User: The target is a DUF3253 domain-containing protein from Actinomycetes: MPDHPSADELRAEILRIAEQRGSDKTLCPSEAARGLGGDTWRDLMPEARRIAFDLAGEGLVDVTQHGDRVEPGVRGPIRIRWVGEPG
The starting antibody Fv is: VH: QVQLLESGGKLVKPGGSLRLSCAASGFTSRNFHTIWIRQAPGKGLEWISYILSRVDVTIYADSLMGRFTISRDNAKNSLYLQMNSLRTEDTAVYYCARTKQGYNRDSGGGKIEYHWGQGTLVTVSS VL: DIVMTQSPLSLPVTPGEPASISCRSSQSLLTSIGNTFLEWYLQKPGQSPQLLIYLVSNRYSGVPDRFSGSGSGTDFTLKISRVEAEDAGVYYCMQSFVVRYTFGGGTKVEIK

Backbone model:
């Protein structure tokens, strides 16, 4: 099997890291991409970004810039924050 | 009391199929993740799958070459590992484990927990 | 996948003496928020693996304080300050830094 991670793997890794950090911390999509993609991690960035907004649409995370929620189509770096089911 | 119980291991011939079960009880939160790990006789531990139950995503080790699949029965709090096209190198004790690795700010910090079953032996031999 | 390399493969120890086991990862296990996802397991003869250490240096519930973990980034060490007979078994390091978990090859500790 190649070292090319799937969309499902990226989705799982984003959720795993977000939940691990909780609602008071964030991650950049590159953190999931780098962990899974090794030297080719940048190729995963468009899909990681798309998945982040899909997860936000599902209510599992927030996508933010400078702490404010943003919608798909914004320019620039984004952060992902766990929302999930409260404990 | 958290408990995990694997079952279904037995002797099968090469090319055969087998379904293992992992039954869980005492888990009150959905923030656990399930992993399957196997150990060939006299060998080390090998991770074979990771299950993120919250979003129904399963990741498999490449070494399985697509021959195994996970299904679940949430009503019975059970996972099933369907093993097809079995080979002699699949002979191993199969463990399921559940892990909690996250921190939740609102809970005052997380505690890592691991719960392992006792394992179930699968023997693939002519 | 992240490769985890342990040494030694076998470690005979006289009761009461210290023991030290090394683990190296093929990439850093340190996250951007400062956590390092390296764990140590012990599998005693005939038993399921049990967690000893998580996040490099934290002892799991019930683990005696003679067990300690240390390390950073890619290089990790498990120490047993005074080995007892019940410490015999195979020790594994494992990374949980990425979803495709991997184990070291194991270190068999034998009590002489």
């Amino acid at each position: 099997m190649p070292d090319h991670p799937s969309a499902d793997e990226l989705r799982a890794e984003i959720l795993r890291i977000a939940e691990q950090r909780g609602s008071d911390k964030t991650l950049c999509p590159s953190e999931a991409a780098r962990g899974l993609g090794g030297d080719t991690w940048r190729d995963l960035m468009p899909e990681a970004r798309r998945i982040a907004f899909d997860l936000a649409g599902e209510g599992l995370v927030d996508v933010t810039q400078h702490g404010d929620r943003v919608e798909p189509g914004v320019r620039g770096p984004i952060r992902i924050r766990w929302v999930g089911e409260p404990g | 009391q958290v408990q995990l119980l694997e079952s279904g291991g037995k002797l099968v011939k090469p090319g055969g199929s087998l379904r293992l079960s992992c039954a869980a009880s005492g888990f009150t939160s959905r923030n656990f993740h399930t992993i399957w790990i196997r150990q060939a006789p006299g060998k080390g531990l090998e991770w074979i799958s990771y299950i993120l139950s919250r979003v129904d995503v399963t990741i498999y080790a490449d070494s399985l070459m697509g021959r195994f699949t996970i299904s679940r029965d949430n009503a019975k709090n059970s996972l099933y590992l369907q093993m097809n096209s079995l080979r002699t190198e699949d002979t191993a004790v199969y463990y399921c484990a559940r892990t909690k690795q996250g921190y939740n700010r609102d809970s005052g910090g997380g505690k890592i927990e691991y719960h392992w079953g006792q394992g179930t032996l699968v023997t693939v031999s002519s | 996948d992240i490769v985890m390399t342990q040494s030694p493969l076998s470690l005979p120890v006289t009761p009461g003496e210290p023991a030290s086991i090394s683990c190296r990862s093929s990439q850093s296990l340190l996250t951007s928020i400062g956590n390092t996802f390296l764990e140590w397991y012990l599998q005693k003869p005939g038993q399921s693996p049990q967690l000893l250490i998580y996040l490099v240096s934290n002892r799991y519930s019930g683990v005696p304080d003679r067990f300690s973990g240390s390390g950073s980034g890619t290089d990790f060490t498990l120490k047993i300050s005074r080995v007892e007979a019940e410490d015999a078994g195979v020790y594994y390091c494992m990374q949980s830094f990425v979803v495709r978990y991997t184990f070291g090859g194991g270190t068999k500790v034998e009590i002489k």
Where is the site?

Model: It is mostly helical, spanning D8 to R21 along with E31 and G35, and includes strand residue W82 and loop residues such as S23 and K25. Target residues have no prefix; H: and L: mark the binder's heavy and light chains, each numbered sequentially. Every structure and binding outcome here is computed, not measured.

User: What does L:S32I/L:I33T in CDR-L1 do to binding?

Model: Predicted binding becomes weaker. Neither the mutant nor the starting design is placed reliably on the target, so contacts cannot explain why. The start remains the baseline.

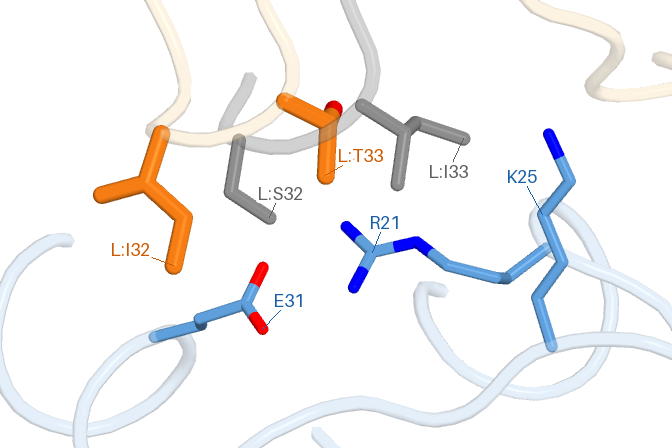
L:S32I/L:I33T near R21, K25 and E31, with old side chains gray, new ones orange and target residues blue. Throughout, dashed lines are the polar contacts of just the one model drawn; the discussion ignores those that don't recur across predictions.

User: Does H:R54Y in CDR-H2 leave binding intact?

Model: Yes, and predicted binding improves, making this the baseline. A credible pose emerges, with H:Y54 hydrogen-bonding to E19 and resting against E19 and W82. Tyrosine plausibly suits this mixed patch by offering both a ring and a polar group.

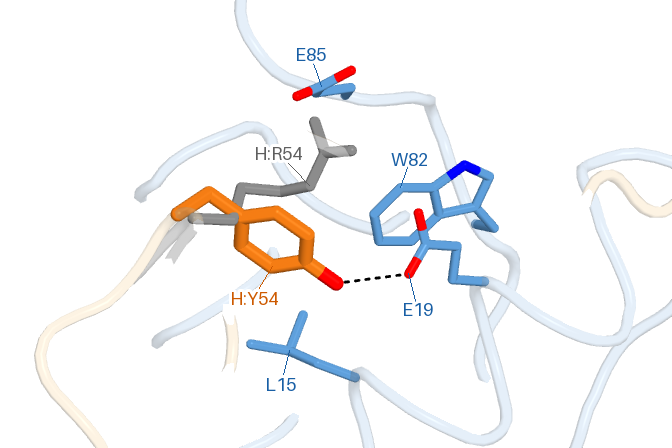
H:R54Y with target L15, E19, W82 and E85.

User: Is H:V57L/L:S32A stronger, weaker or unchanged?

Model: Stronger in the prediction, and both substitutions carry forward. In CDR-H2, the longer H:L57 keeps valine's contacts with D8 and A12 and also reaches R11. L:A32 trades serine's hydrogen bond to E31 for packing, while L:V99 stops packing against E13. Leucine's reach may help, but neither substitution is tested alone.

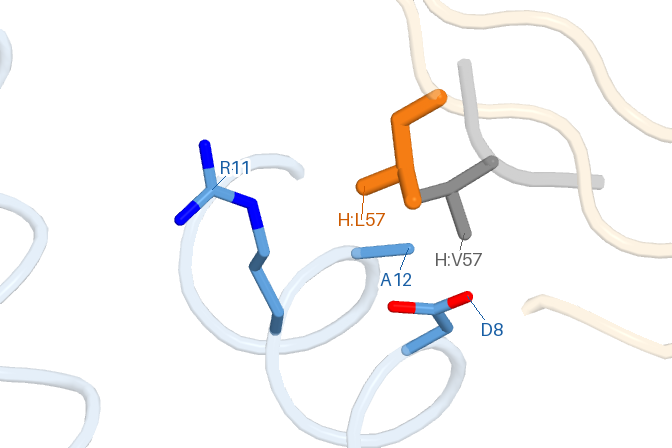
H:V57L with target D8, R11 and A12.

User: Is H:Y50W/L:S96K bad news for binding?

Model: Yes, predicted binding drops. H:Y50 in CDR-H2 lies against R16, whereas tryptophan meets A12 instead. H:L52 loses A12, H:Y54 loses L15, and H:D62 approaches the similarly charged E9. In CDR-L3, L:K96 preserves the backbone hydrogen bond to R16. The bulkier ring may disturb its neighbours, though lysine could contribute.

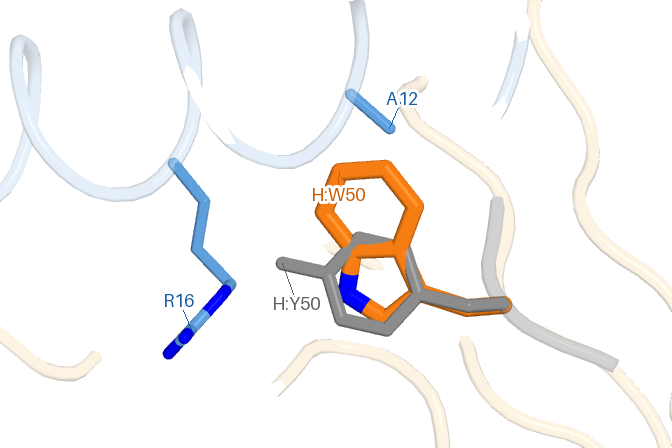
H:Y50W with target A12 and R16.

User: Is the H:S107F/L:R100D mutant a stronger binder?

Model: No, it is predicted to be far weaker, with no reliable pose. In the baseline, H:S107 in CDR-H3 has no consistent contact, but L:R100 in CDR-L3 forms a salt bridge with E9. Aspartate could turn that attraction into repulsion; phenylalanine's share is unknown.

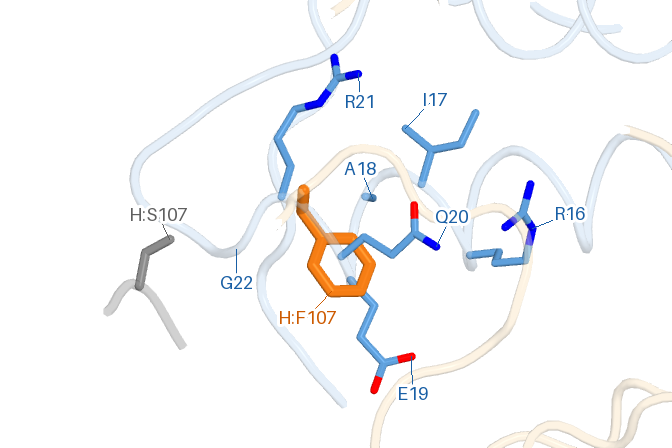
H:S107F overlaid on the baseline pose, with target R16 through G22.

User: Is H:L57D/L:A32H harmful or helpful?

Model: Very harmful in the model, which no longer settles on a pose. H:L57 normally covers D8, R11 and A12, and L:A32 touches E31. Replacing a hydrophobic side chain with an acid beside D8 is probably unfavorable, and histidine may add crowding.

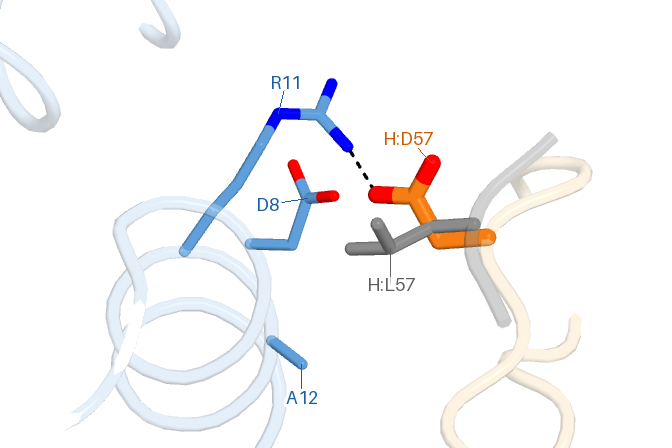
H:L57D with target D8, R11 and A12.

User: How does H:Y54W/L:A32L affect binding?

Model: Computed binding weakens. In this baseline, H:Y54 touches L15, E19, W82 and E85 and hydrogen-bonds to E19; tryptophan only grazes E19. L:L32 still meets E31, and L:V99 regains E13 packing, but H:I59 loses A12. Losing tyrosine's contacts seems the likelier cause.

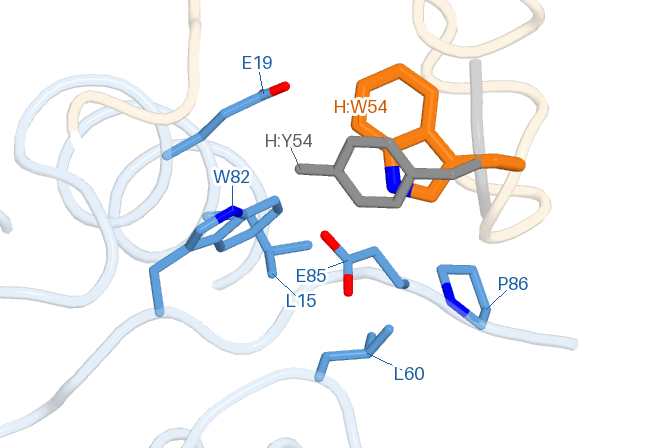
H:Y54W with target residues including L15, E19, W82 and E85.

User: Does L:I33L leave binding intact?

Model: No, it impairs predicted binding. Both isomers lie against R21. Farther away, H:Y54 loses L15 and E85, while H:R30 gains G87 and H:N31 gains P86. This suggests that altered branching in one loop can shift the other chain.

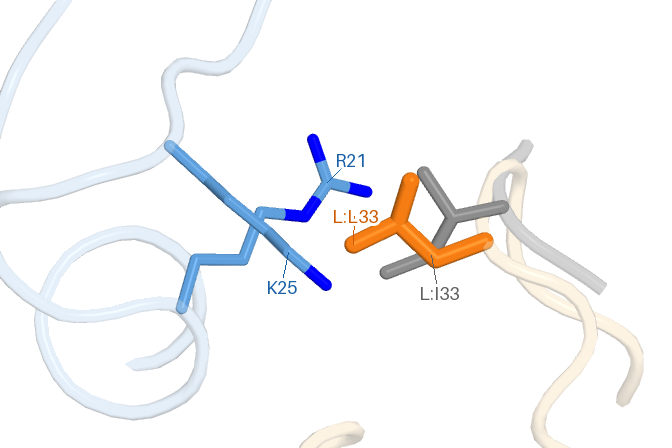
L:I33L with target R21 and K25.

User: Where does H:I59N/L:V99F fall: stronger, weaker or unchanged?

Model: Much weaker by prediction, without a dependable pose. The baseline's H:I59 in CDR-H2 sits against D8, E9 and A12, and L:V99 in CDR-L3 makes a backbone hydrogen bond to E13. Polar asparagine may pack poorly, phenylalanine may be too bulky, or both.

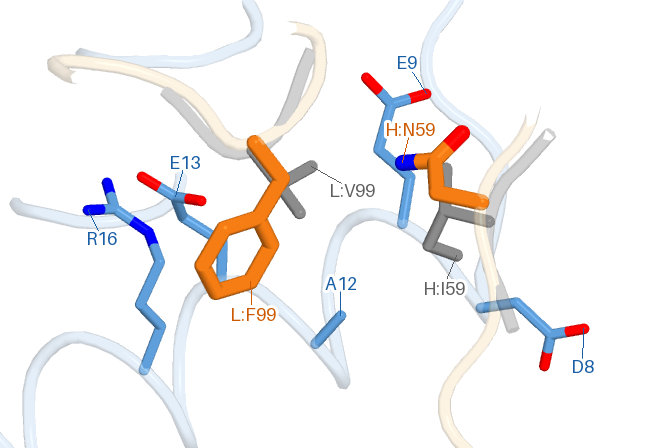
H:I59N/L:V99F overlaid on the baseline pose, with target D8, E9, A12, E13 and R16.

User: Is H:R30N/L:F97Q bad news?

Model: Yes, modelled binding declines. In CDR-H1, asparagine gives up the H:R30 salt bridge to E85, a plausible cost. L:Q97 in CDR-L3 retains the backbone hydrogen bond to R16. H:L52 loses A12 and H:Y54 exchanges L15 for L60, although L:Y101 gains a hydrogen bond to R16.

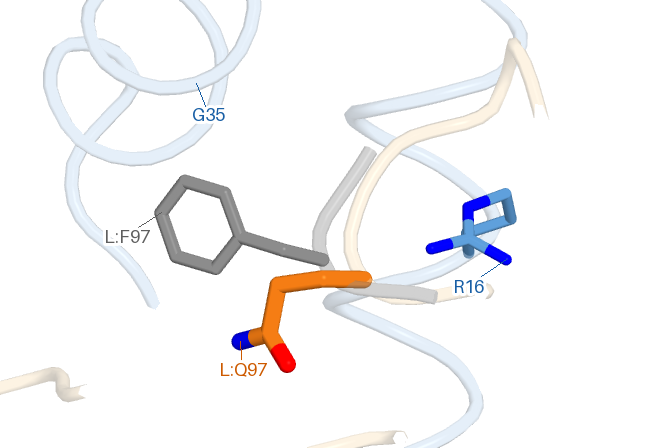
L:F97Q with target R16 and G35.

User: Does L:I33V/L:S96R bind more strongly?

Model: No, it is expected to bind more weakly. L:V33 still touches R21, and L:R96 keeps the backbone hydrogen bond to R16, so the contacts leave the decline unexplained.

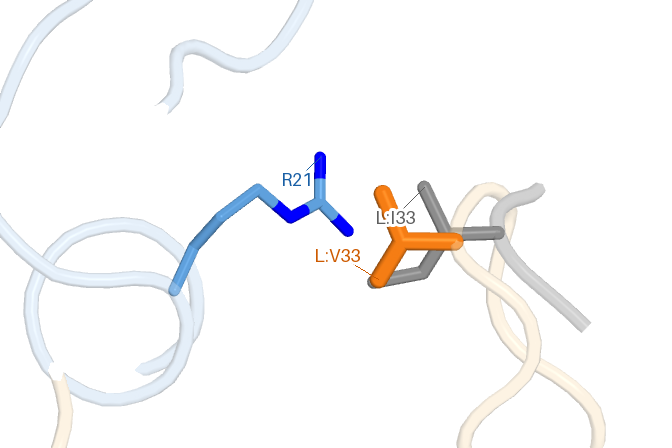
L:I33V with target R21.

User: Does L:V98H/L:V99F in CDR-L3 help or harm the complex?

Model: It does great harm to predicted binding. L:V98 rests on G35 and L36; histidine loses L36 but hydrogen-bonds to E13 and the G35 backbone. L:F99 presses against E9, E13 and L36 but lacks valine's backbone hydrogen bond to E13. L:R100 also loses its E9 packing, and H:Y54 loses L15. The new contacts apparently cannot replace those displaced.

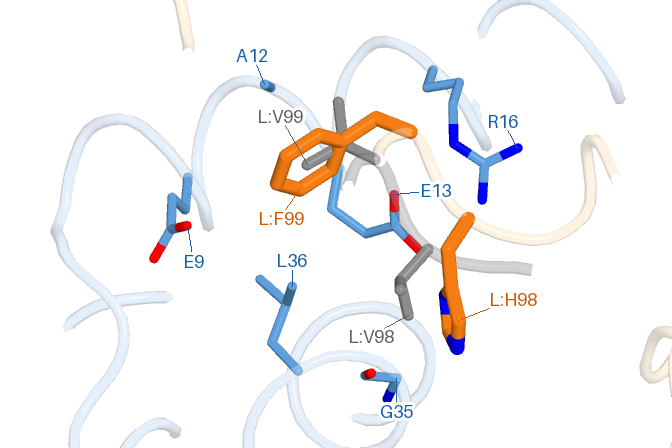
L:V98H/L:V99F with target residues including E9, E13, G35 and L36.

User: What consequence does H:N31K/L:V99I have?

Model: Predicted binding becomes stronger, and this mutant is now the baseline. L:I99 keeps the backbone hydrogen bond to E13 and adds packing against A12, E13 and R16. H:K31 in CDR-H1 merely brushes E19, as asparagine does, and H:Y54 swaps E85 for P86. Isoleucine's modest extra bulk is the likelier contributor, though it is not isolated.

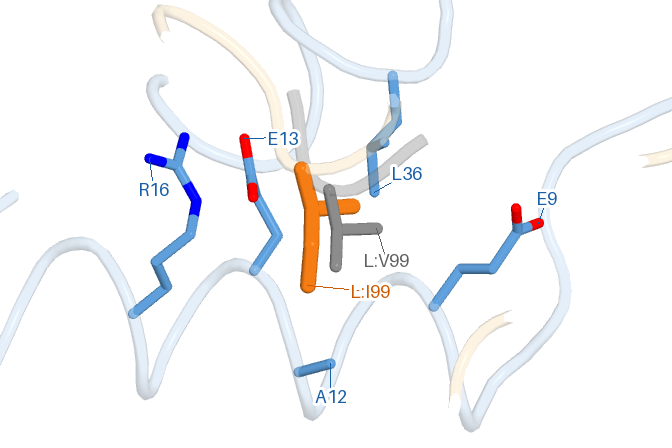
L:V99I with target residues including A12, E13 and R16.

User: Is binding intact after H:I59F?

Model: No, predicted binding is severely impaired and the pose becomes uncertain. Isoleucine fits against D8, E9 and A12. Phenylalanine is hydrophobic too, so shape probably matters on this stretch of helix.

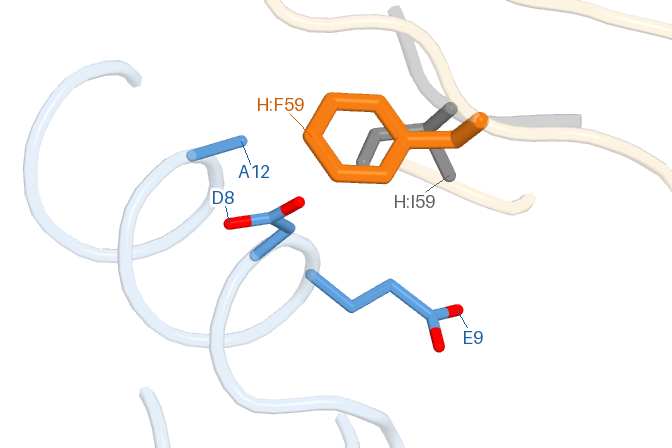
H:I59F with target D8, E9 and A12.

User: Does H:L52Y in CDR-H2 count as stronger, weaker or unchanged?

Model: Weaker, as computed. Tyrosine keeps leucine's contacts with A12 and L15 and adds hydrogen bonds to the backbone of A12 and R16, but H:Y50 loses R16. Accommodating the hydroxyl may cost more than those bonds return.

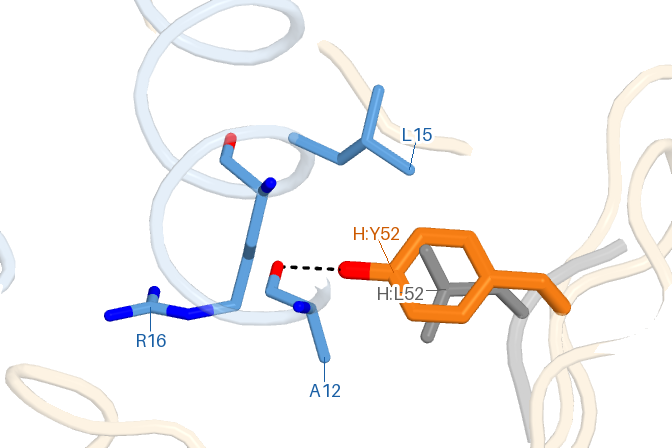
H:L52Y with target A12, L15 and R16.

User: Is H:L52F/L:T31D bad news for binding?

Model: No, the prediction is good news, and both substitutions join the baseline. H:F52 covers A12 and L15 like leucine, without tyrosine's hydroxyl. In CDR-L1, L:D31 turns threonine's glancing contact with R21 into a salt bridge, and L:A32 picks up E31 packing again. Charge pairing plausibly helps, but the two effects cannot be separated.

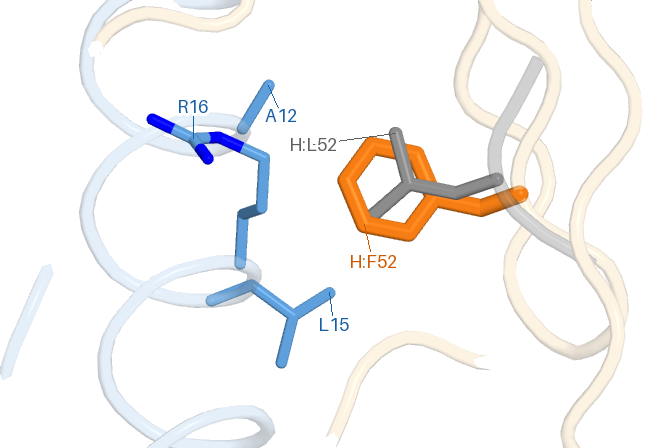
H:L52F with target A12, L15 and R16.

User: Is H:F52G/H:Y54S a stronger binder?

Model: No, it is modelled as weaker. Glycine abandons A12 and L15. Serine retains the E19 hydrogen bond and W82 contact but loses tyrosine's packing against E19. H:S53 gains a hydrogen bond to E19 as H:H33 loses one, and H:Y103 reaches R21. Removing both rings probably leaves too little surface covered.

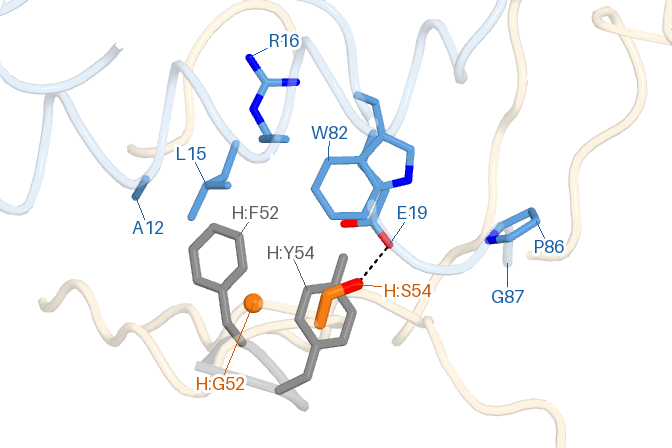
H:F52G/H:Y54S with target residues including A12, L15, E19 and W82.

User: Is H:Y54Q/L:D31L helpful or harmful?

Model: Harmful to predicted binding. Glutamine loses tyrosine's hold on E19 and W82 and only skims E85. Leucine exchanges the R21 salt bridge for contact with I17, and L:I33 loses R21 too. H:V55 gains L60 and L:F97 gains G35, apparently too little to compensate.

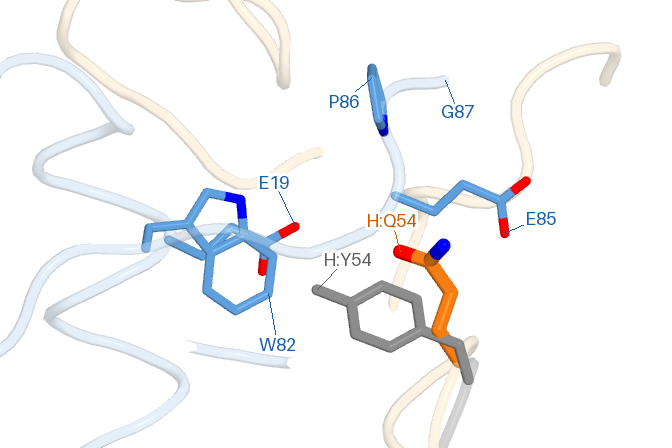
H:Y54Q with target residues including E19, W82 and E85.

User: Which design is best overall?

Model: The one carrying H:N31K/H:L52F/H:R54Y/H:V57L and L:T31D/L:S32A/L:V99I. It is predicted to bind far better than the start, with a confidently modelled interface.
Its sequence is: VH: QVQLLESGGKLVKPGGSLRLSCAASGFTSRKFHTIWIRQAPGKGLEWISYIFSYVDLTIYADSLMGRFTISRDNAKNSLYLQMNSLRTEDTAVYYCARTKQGYNRDSGGGKIEYHWGQGTLVTVSS VL: DIVMTQSPLSLPVTPGEPASISCRSSQSLLDAIGNTFLEWYLQKPGQSPQLLIYLVSNRYSGVPDRFSGSGSGTDFTLKISRVEAEDAGVYYCMQSFVIRYTFGGGTKVEIK

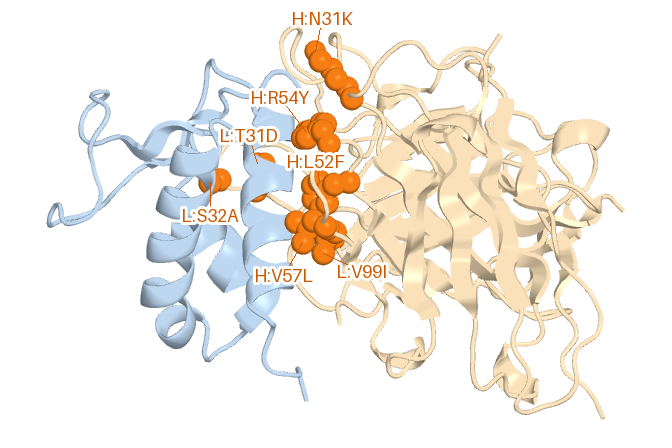
The final complex, with the target pale blue, the binder pale orange and side chains differing from the start as orange spheres.

User: What does this target want from a binder?

Model: The predictions favor closely fitted hydrophobic side chains along the helix from D8 to R16: H:F52, H:L57, H:I59 and L:I99, with H:Y50 against R16. At E19 and W82 they prefer H:Y54, which combines packing with a hydrogen bond.

Around that core, they favor complementary charges, L:D31 for R21 and L:R100 for E9, with small L:A32 at E31 and branched L:I33 against R21 and K25. The CDR-L3 backbone hydrogen-bonds to E13 and R16, while polar H:H33, H:N104, H:D106 and H:S107 engage the stretch from E19 to S23.

The single substitutions argue against H:I59F, H:L52Y and L:I33L. Less directly, the paired ones argue against replacing H:Y54, placing acids beside D8 or E9, and introducing bulky H:W50 or L:F99. Overall, the predictions favor added contacts that preserve the existing packing and backbone hydrogen bonds.